# Antibody Fv designs against a DUF3253 domain-containing protein

Target, a DUF3253 domain-containing protein from Alphaproteobacteria: MNDDTVDNTILSLVEASGAGKSISPAEAAQALDAENWRSRLSAVKQGAVRLAQAGRVEILRKGKPVGPADFKGVYRITLKT

Starting Fv, with VH and VL each numbered sequentially: VH: EVQLVESGGGLVKPGGSLKLSCTASGFTEDPAIESWVRQTPEKRLEWVAFIFVFSGNKYYPDTVKGRFTISRDNAENTLYLQMSSLKSEDTAIYYCARTFYLRFEYWGLGTTLTVSS VL: DIQMTQSPSSLSASLGGRVTITCKASQDVSKFVAWYQHKPGKGPRLLIHYASRLAPGIPSRFSGSGSGRDYSFSISNLEPEDVATYYCLQSREGFSFGAGTKLELK

Backbone model:
Amino acid sequence: MNDDTVDNTILSLVEASGAGKSISPAEAAQALDAENWRSRLSAVKQGAVRLAQAGRVEILRKGKPVGPADFKGVYRITLKT
Amino acid sequence: EVQLVESGGGLVKPGGSLKLSCTASGFTEDPAIESWVRQTPEKRLEWVAFIFVFSGNKYYPDTVKGRFTISRDNAENTLYLQMSSLKSEDTAIYYCARTFYLRFEYWGLGTTLTVSS
Amino acid sequence: DIQMTQSPSSLSASLGGRVTITCKASQDVSKFVAWYQHKPGKGPRLLIHYASRLAPGIPSRFSGSGSGRDYSFSISNLEPEDVATYYCLQSREGFSFGAGTKLELK
């Protein structure tokens, strides 16, 4: 699974969710690999970080934006406007 | 407003080479993907090359791999498709297209390549 | 590679009517399906994305539905400007277009 496929999947899902909505890492991982989605969670996190650094998404914890460089735990991904 | 304009099409003999250009204007943000898609005489659409702008990685289907090269010139805001070892089955209208968030959101008007003996 | 089998290849309908076009994917594409309108001398135009979402500026008489491998696209209240060829696209894994459907008016 290459990085471009991961990043493209995340972008497509956040856009499909619409303005003001977010997706979970599980949703992105399941879109990449429905049967073995847990194995994709690390790749999804790295993709979210790349896309946030590129200014295309925001990473949310408890509804608040966090920096892409230093976060742990539960998060969601939303479109940056 | 926003515009993509392809150029460089023409008539080429089998085995020949040709370079297509696509100039973008009016866009205020960078795309996620820049691509070339062709329409065959049978009216089928086929992708032939794309670049993921963030990574710079280039992708080709097996039908053109090794013969076609996609590239871009950021200073000129221009996308290129270098084609070599052309075959009759490469005859098509070639479009450049951009993806920002949706798939192929913007397309040019196309430029026609005819490969015939 | 994922194949998209689009049907019918052509159809003819009356003004004000309704048409439906289908695409069947060779494997699950998880709603990563878009629909395009293409007229000669112009580039394709995005109509529907993510199986059922209207693209910006597209009238609601265009619609899409589907999940898994089976997807449908419909135009209601057909107008003369709808004469075109229509294509589905899967983008779950690479990019694959359907063969197209040529729409004509009676």

All structures and binding effects were computed, and none was measured.

## The VH loops

In the first design, VH F54L/F100V seemed to help predicted binding greatly, and it became the running best. In CDR-H2, F54 had rested against target R50 and A54, whereas the smaller leucine kept only A54. In CDR-H3, F100 had made no stable contact, and valine just grazed target R56. VL F32 gained packing against target T9, while VH Y101 lost target L11. Removing aromatic bulk may have let the Fv settle differently, but neither substitution could be credited alone.

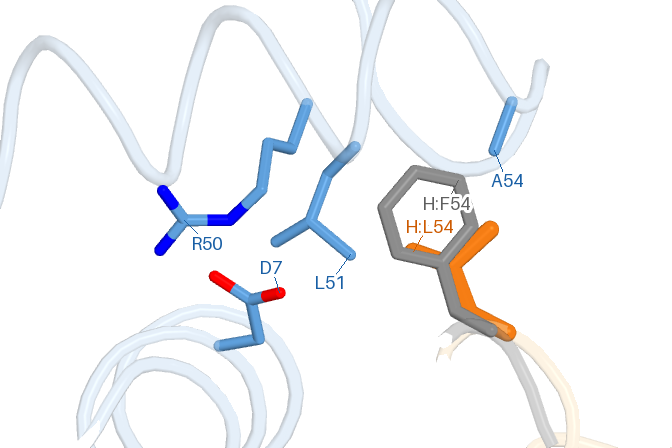
VH F54L beside target D7, R50, L51 and A54, with the old side chain in gray, the new one in orange and target residues in blue. The close-ups each come from a single predicted structure, whose polar contacts are dashed; the discussion ignores those that don't recur across predictions.

Owing to VH P31W/R103I, the modelled complex weakened sharply. In CDR-H1, tryptophan leaned on target R56, replacing a hydrogen bond from the P31 backbone. In CDR-H3, R103 had hydrogen-bonded to target N8 and formed a salt bridge with target E15; isoleucine could do neither and found no lasting partner. VH Y101 and L102 gained contacts with target S12 and N8, respectively, but VH L54 lost target A54 and VL F32 lost target T9. The missing charge pair was a plausible cause.

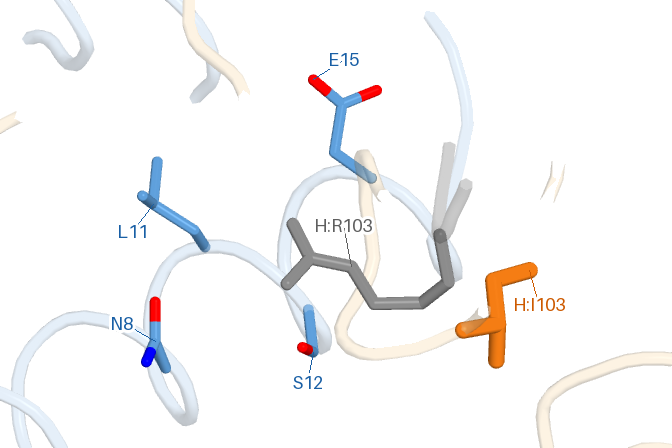
VH R103I with target N8, L11, S12 and E15.

For VH D30P/F52L, the binding prediction fell far below the running best. The D30 backbone in CDR-H1 had hydrogen-bonded to target R56, and F52 in CDR-H2 had lain against the helical target residues D4 and N8. The variant could not be placed reliably, so its contacts were unknown. Proline may have distorted the loop, or leucine may have covered the helix less well than a flat ring.

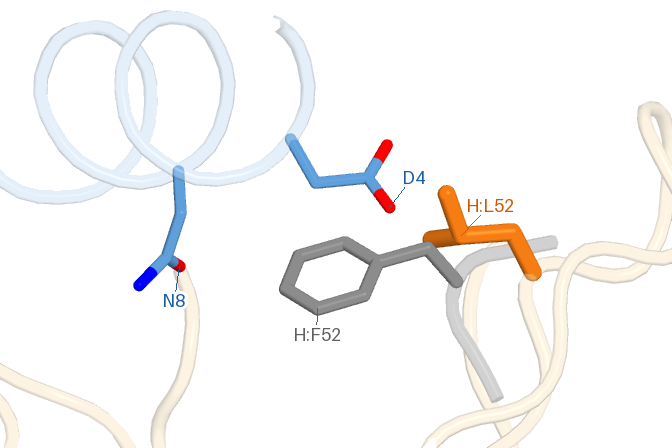
VH F52L, overlaid on the earlier design's pose, with target D4 and N8.

## CDR-H3 and the surrounding loops

Against the running best, VH R103Y with VL F32Y likely lost on binding by a wide margin. No dependable binding mode emerged. Tyrosine at VH 103 removed the charge that had paired with target E15. VL F32, in CDR-L1, had nestled against target T9, S12, L13 and A31, where an added hydroxyl might have been buried without a partner.

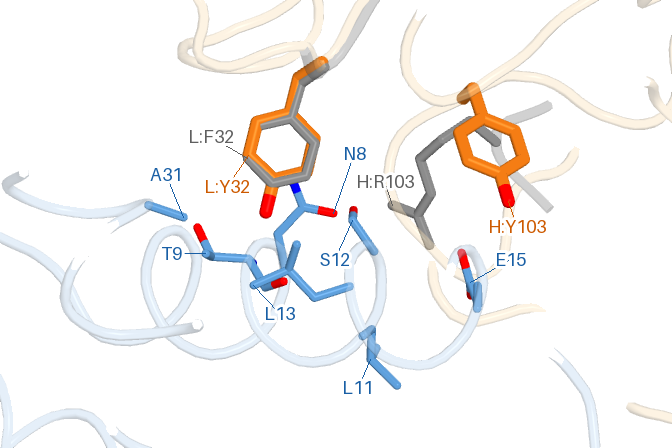
VL F32Y and VH R103Y, overlaid on the earlier design's pose, with target N8, T9, L11, S12, L13, E15 and A31.

Once VH S55N and VL R92F were made, the predicted interaction was severely undermined. The orientation of the Fv became uncertain. S55 in CDR-H2 had hydrogen-bonded to target D4, and R92 in CDR-L3 to the backbone of target A31 and L32. Asparagine can still donate hydrogen bonds but may have been too long here, while the phenylalanine side chain has no donor for backbone carbonyls.

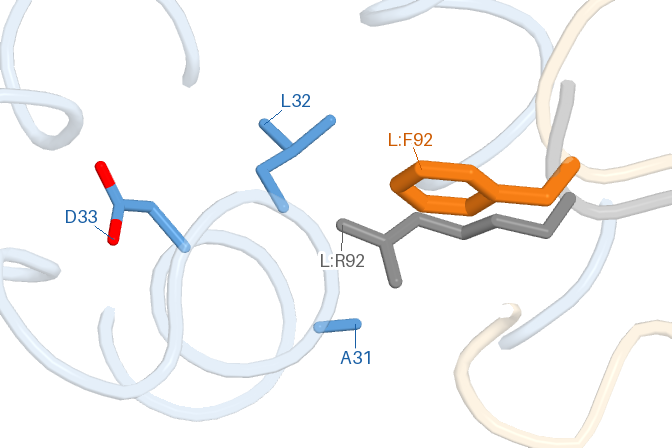
VL R92F with target A31, L32 and D33.

VH L102P/R103L was predicted to bind less well than the running best. In CDR-H3, L102 had only brushed target E15, and proline made fuller contact, with target L11 and S12. Leucine at 103, however, gave up the arginine's bonds to target N8 and E15 and formed nothing persistent. The extra packing apparently did not compensate for the lost polar interactions.

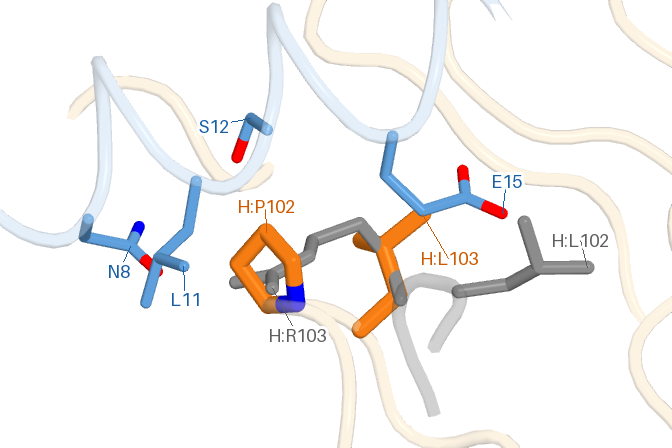
VH L102P/R103L with target N8, L11, S12 and E15.

The VH A32L/Y101R change seemed to do little to predicted binding, and it was not carried forward. In CDR-H1, A32 had lightly touched target L11 and R56, and leucine packed against L11. In CDR-H3, Y101 had skimmed target E15, whereas arginine lay against it, formed a salt bridge with it and hydrogen-bonded to the backbone of target K80. VH Y59 also gained a hydrogen bond to target N2. The contacts did not explain the tie, although exposed salt bridges often yield little once the cost of shedding water is paid.

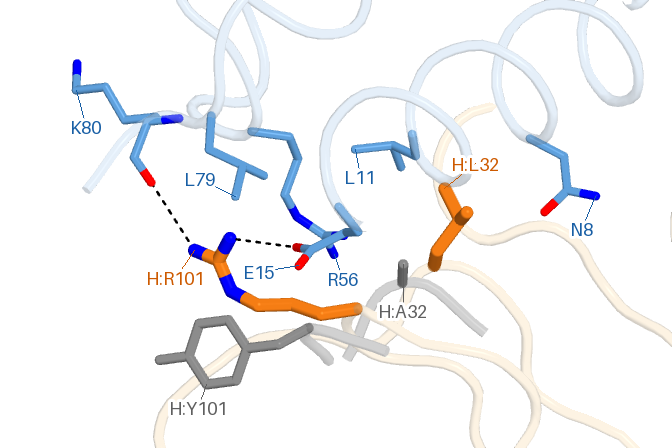
VH A32L/Y101R with target N8, L11, E15, R56, L79 and K80.

## CDR-H2 and the VL loops

With VH N57A and VL S91T, the modelled complex weakened greatly. It had no well-defined arrangement. N57 in CDR-H2 had both hydrogen-bonded to and rested on target D4, and alanine lacks the amide needed for that bond. S91 in CDR-L3 had bonded to target N8 through its backbone, which threonine retains, though the added methyl group might have crowded the loop.

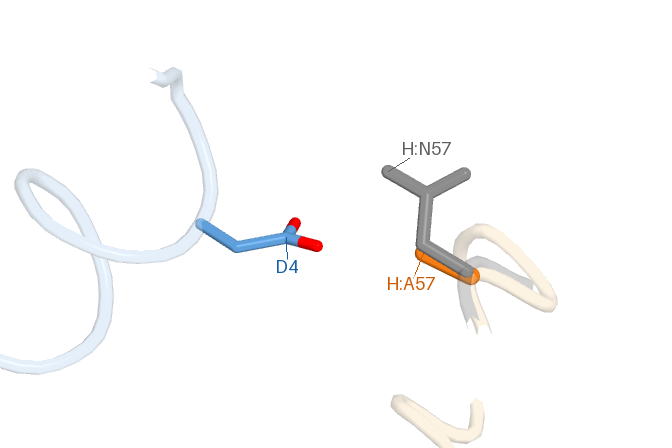
VH N57A, overlaid on the earlier design's pose, with target D4.

For VL R53F/S91N, predicted binding was weaker than in the running best. In CDR-L2, R53 had hydrogen-bonded to the backbone of target A16, while phenylalanine offered that residue only nonpolar contact. N91 remained at the fringe of target N8, without the earlier backbone bond. VH R103 also lost its bond to target N8, and VL F32 its packing on target L13, suggesting a disturbance beyond the substituted sites.

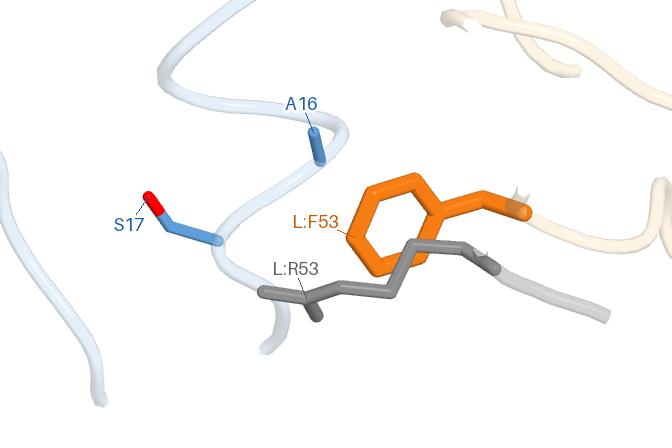
VL R53F with target A16 and S17.

Against the running best, VH N57Y with VL Y50L was expected to lose heavily on binding. The model found no trustworthy placement. Tyrosine at VH 57 may have been too large to reproduce the asparagine's bond to target D4. In CDR-L2, Y50 had covered target L13 and A16, and leucine, though hydrophobic, may not have spanned that patch.

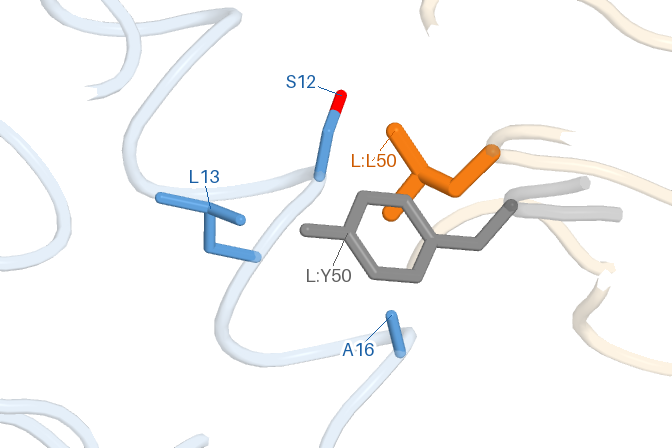
VL Y50L, overlaid on the earlier design's pose, with target S12, L13 and A16.

Once VH F52Y/V100Y was introduced, the predicted interaction strengthened, and this design became the running best. Y52 kept the ring's packing against target D4 and N8. Y100 had no consistent contact, where valine had grazed target R56. Neighbouring VH Y101 now packed against target L11 and S12 and bonded to S12 through its backbone. Meanwhile, the VH D30 bond to target R56, the VH R103 bond to target N8 and the VH Y59 packing on target D4 disappeared. The benefit may have been indirect, through a reseating of CDR-H3, and could not be assigned to either tyrosine.

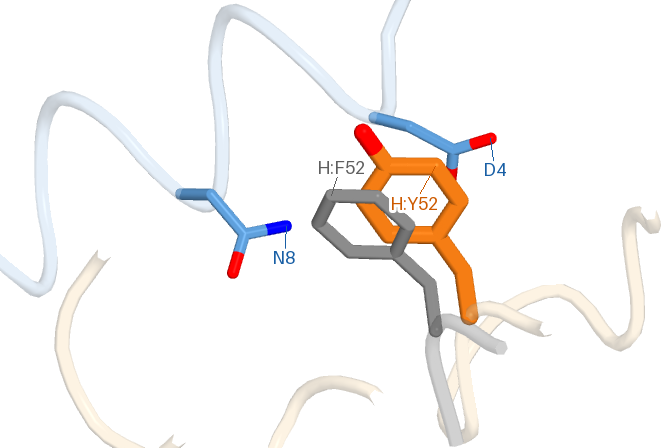
VH F52Y with target D4 and N8.

## The periphery and the helix-facing residues

VH P31Q with VL R53E was predicted to bind far less well than the new running best. Glutamine, like proline, made only glancing contact with target R56. Glutamate at VL 53 scarcely reached target A16 and could not replace arginine as a donor to its backbone. VH Y101 lost its bond to target S12, although VH Y59 gained contacts with target N2 and D4, and VL F32 with target A31. A negative charge probably suited this site poorly, since it faced a backbone carbonyl next to the acidic target E15.

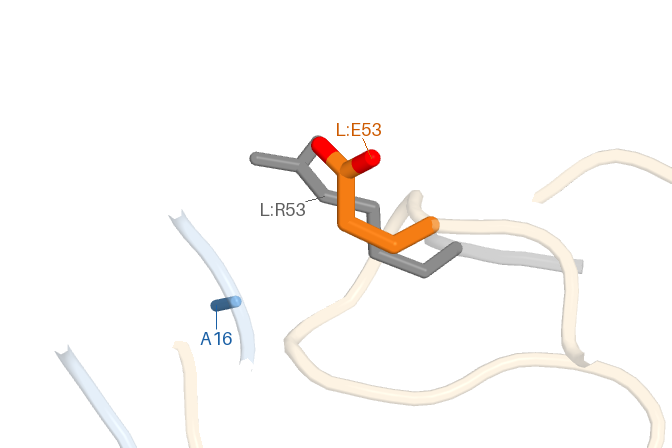
VL R53E with target A16.

The VH Y52W/S55A change seemed to hurt predicted binding badly. It left the binding mode unresolved. Alanine removed the hydroxyl that had bonded to target D4, and tryptophan may have been too bulky for the space that tyrosine had filled against target D4 and N8.

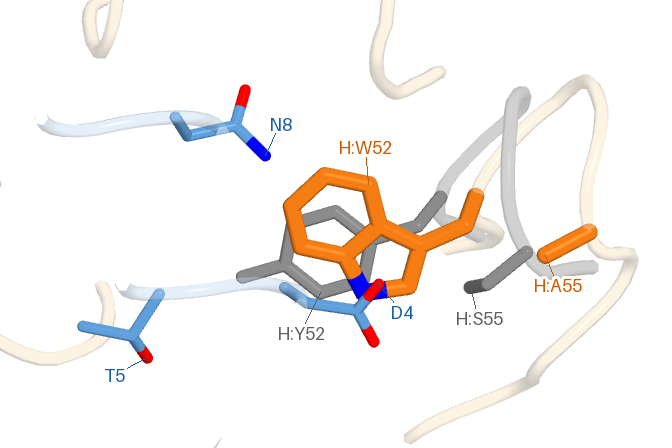
VH Y52W/S55A, overlaid on the earlier design's pose, with target D4, T5 and N8.

Owing to VH N57K/L102P, the computed complex weakened drastically. No credible geometry was obtained. Lysine complements the charge of target D4 but may have been too long and flexible to replace the asparagine's bond. In this background, L102 had packed against target N8 and S12 and bonded to S12 through its backbone. Proline has no backbone NH and restricts the loop, so it may have disrupted that arrangement.

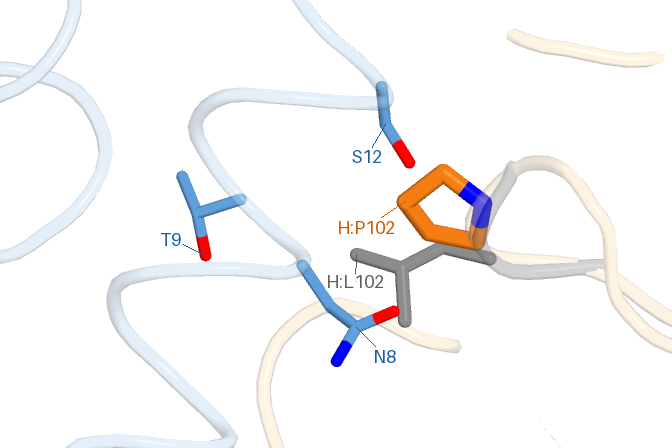
VH L102P, overlaid on the earlier design's pose, with target N8, T9 and S12.

For VL F32H/Y50F, the binding prediction was far poorer than for the running best. The Fv could not be positioned with any certainty. F32 had covered target T9, S12 and L13, a surface that the smaller, more polar histidine may have suited less well. Phenylalanine retained the ring with which Y50 had met target L13 and A16, and the earlier contacts revealed no role for the missing hydroxyl.

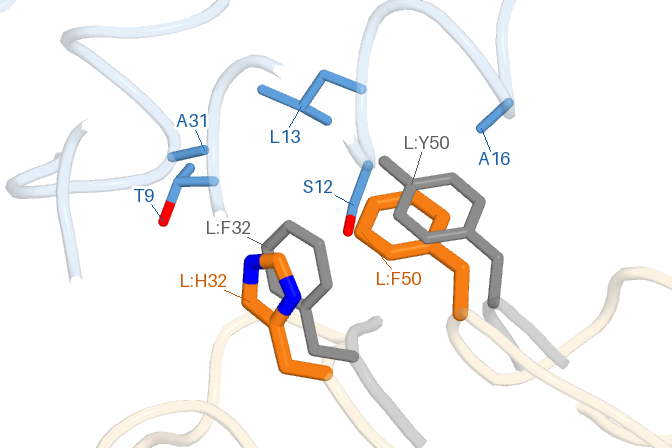
VL F32H/Y50F, overlaid on the earlier design's pose, with target T9, S12, L13, A16 and A31.

## The interface as a whole

The best design overall carried VH F52Y/F54L/F100Y and an unchanged VL. It was predicted to bind far better than the starting Fv, with moderate confidence in the modelled interface.

Final Fv: VH: EVQLVESGGGLVKPGGSLKLSCTASGFTEDPAIESWVRQTPEKRLEWVAFIYVLSGNKYYPDTVKGRFTISRDNAENTLYLQMSSLKSEDTAIYYCARTYYLRFEYWGLGTTLTVSS VL: DIQMTQSPSSLSASLGGRVTITCKASQDVSKFVAWYQHKPGKGPRLLIHYASRLAPGIPSRFSGSGSGRDYSFSISNLEPEDVATYYCLQSREGFSFGAGTKLELK

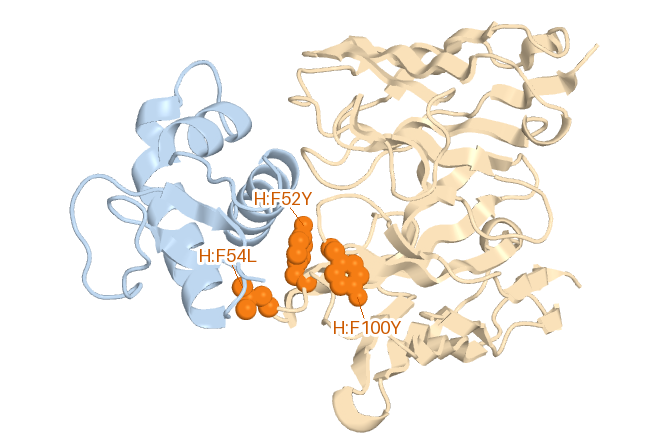
The final complex, with the target in pale blue, the Fv in pale orange and side chains that differ from the start as orange spheres.

Because substitutions were made in pairs, the preferences of individual positions remained inferences. The predictions favored an Fv that gripped the target's helical residues from D4 to A16. At target D4, they favored compact hydrogen-bond donors at VH S55 and N57, supported by VH Y59, with phenylalanine or tyrosine at VH 52 lying against target D4 and N8. Further along, they favored VH Y101 and L102 against target N8, L11 and S12, and an arginine at VH 103 to pair with target E15. Arginine at VH 101 was tolerated alongside VH A32L. The best design also had leucine at VH 54 against target A54, and tyrosine at VH 100 with no direct role evident.

On VL, the predictions favored the rings of F32 and Y50 around target L13, with R53 and R92 donating hydrogen bonds to the target backbone at A16 and at A31 and L32, respectively. They disfavored designs that replaced these arginines or VH R103 with nonpolar, aromatic or acidic residues, altered the donors around target D4, changed the VL rings or VL S91, or placed proline at VH 30 or 102.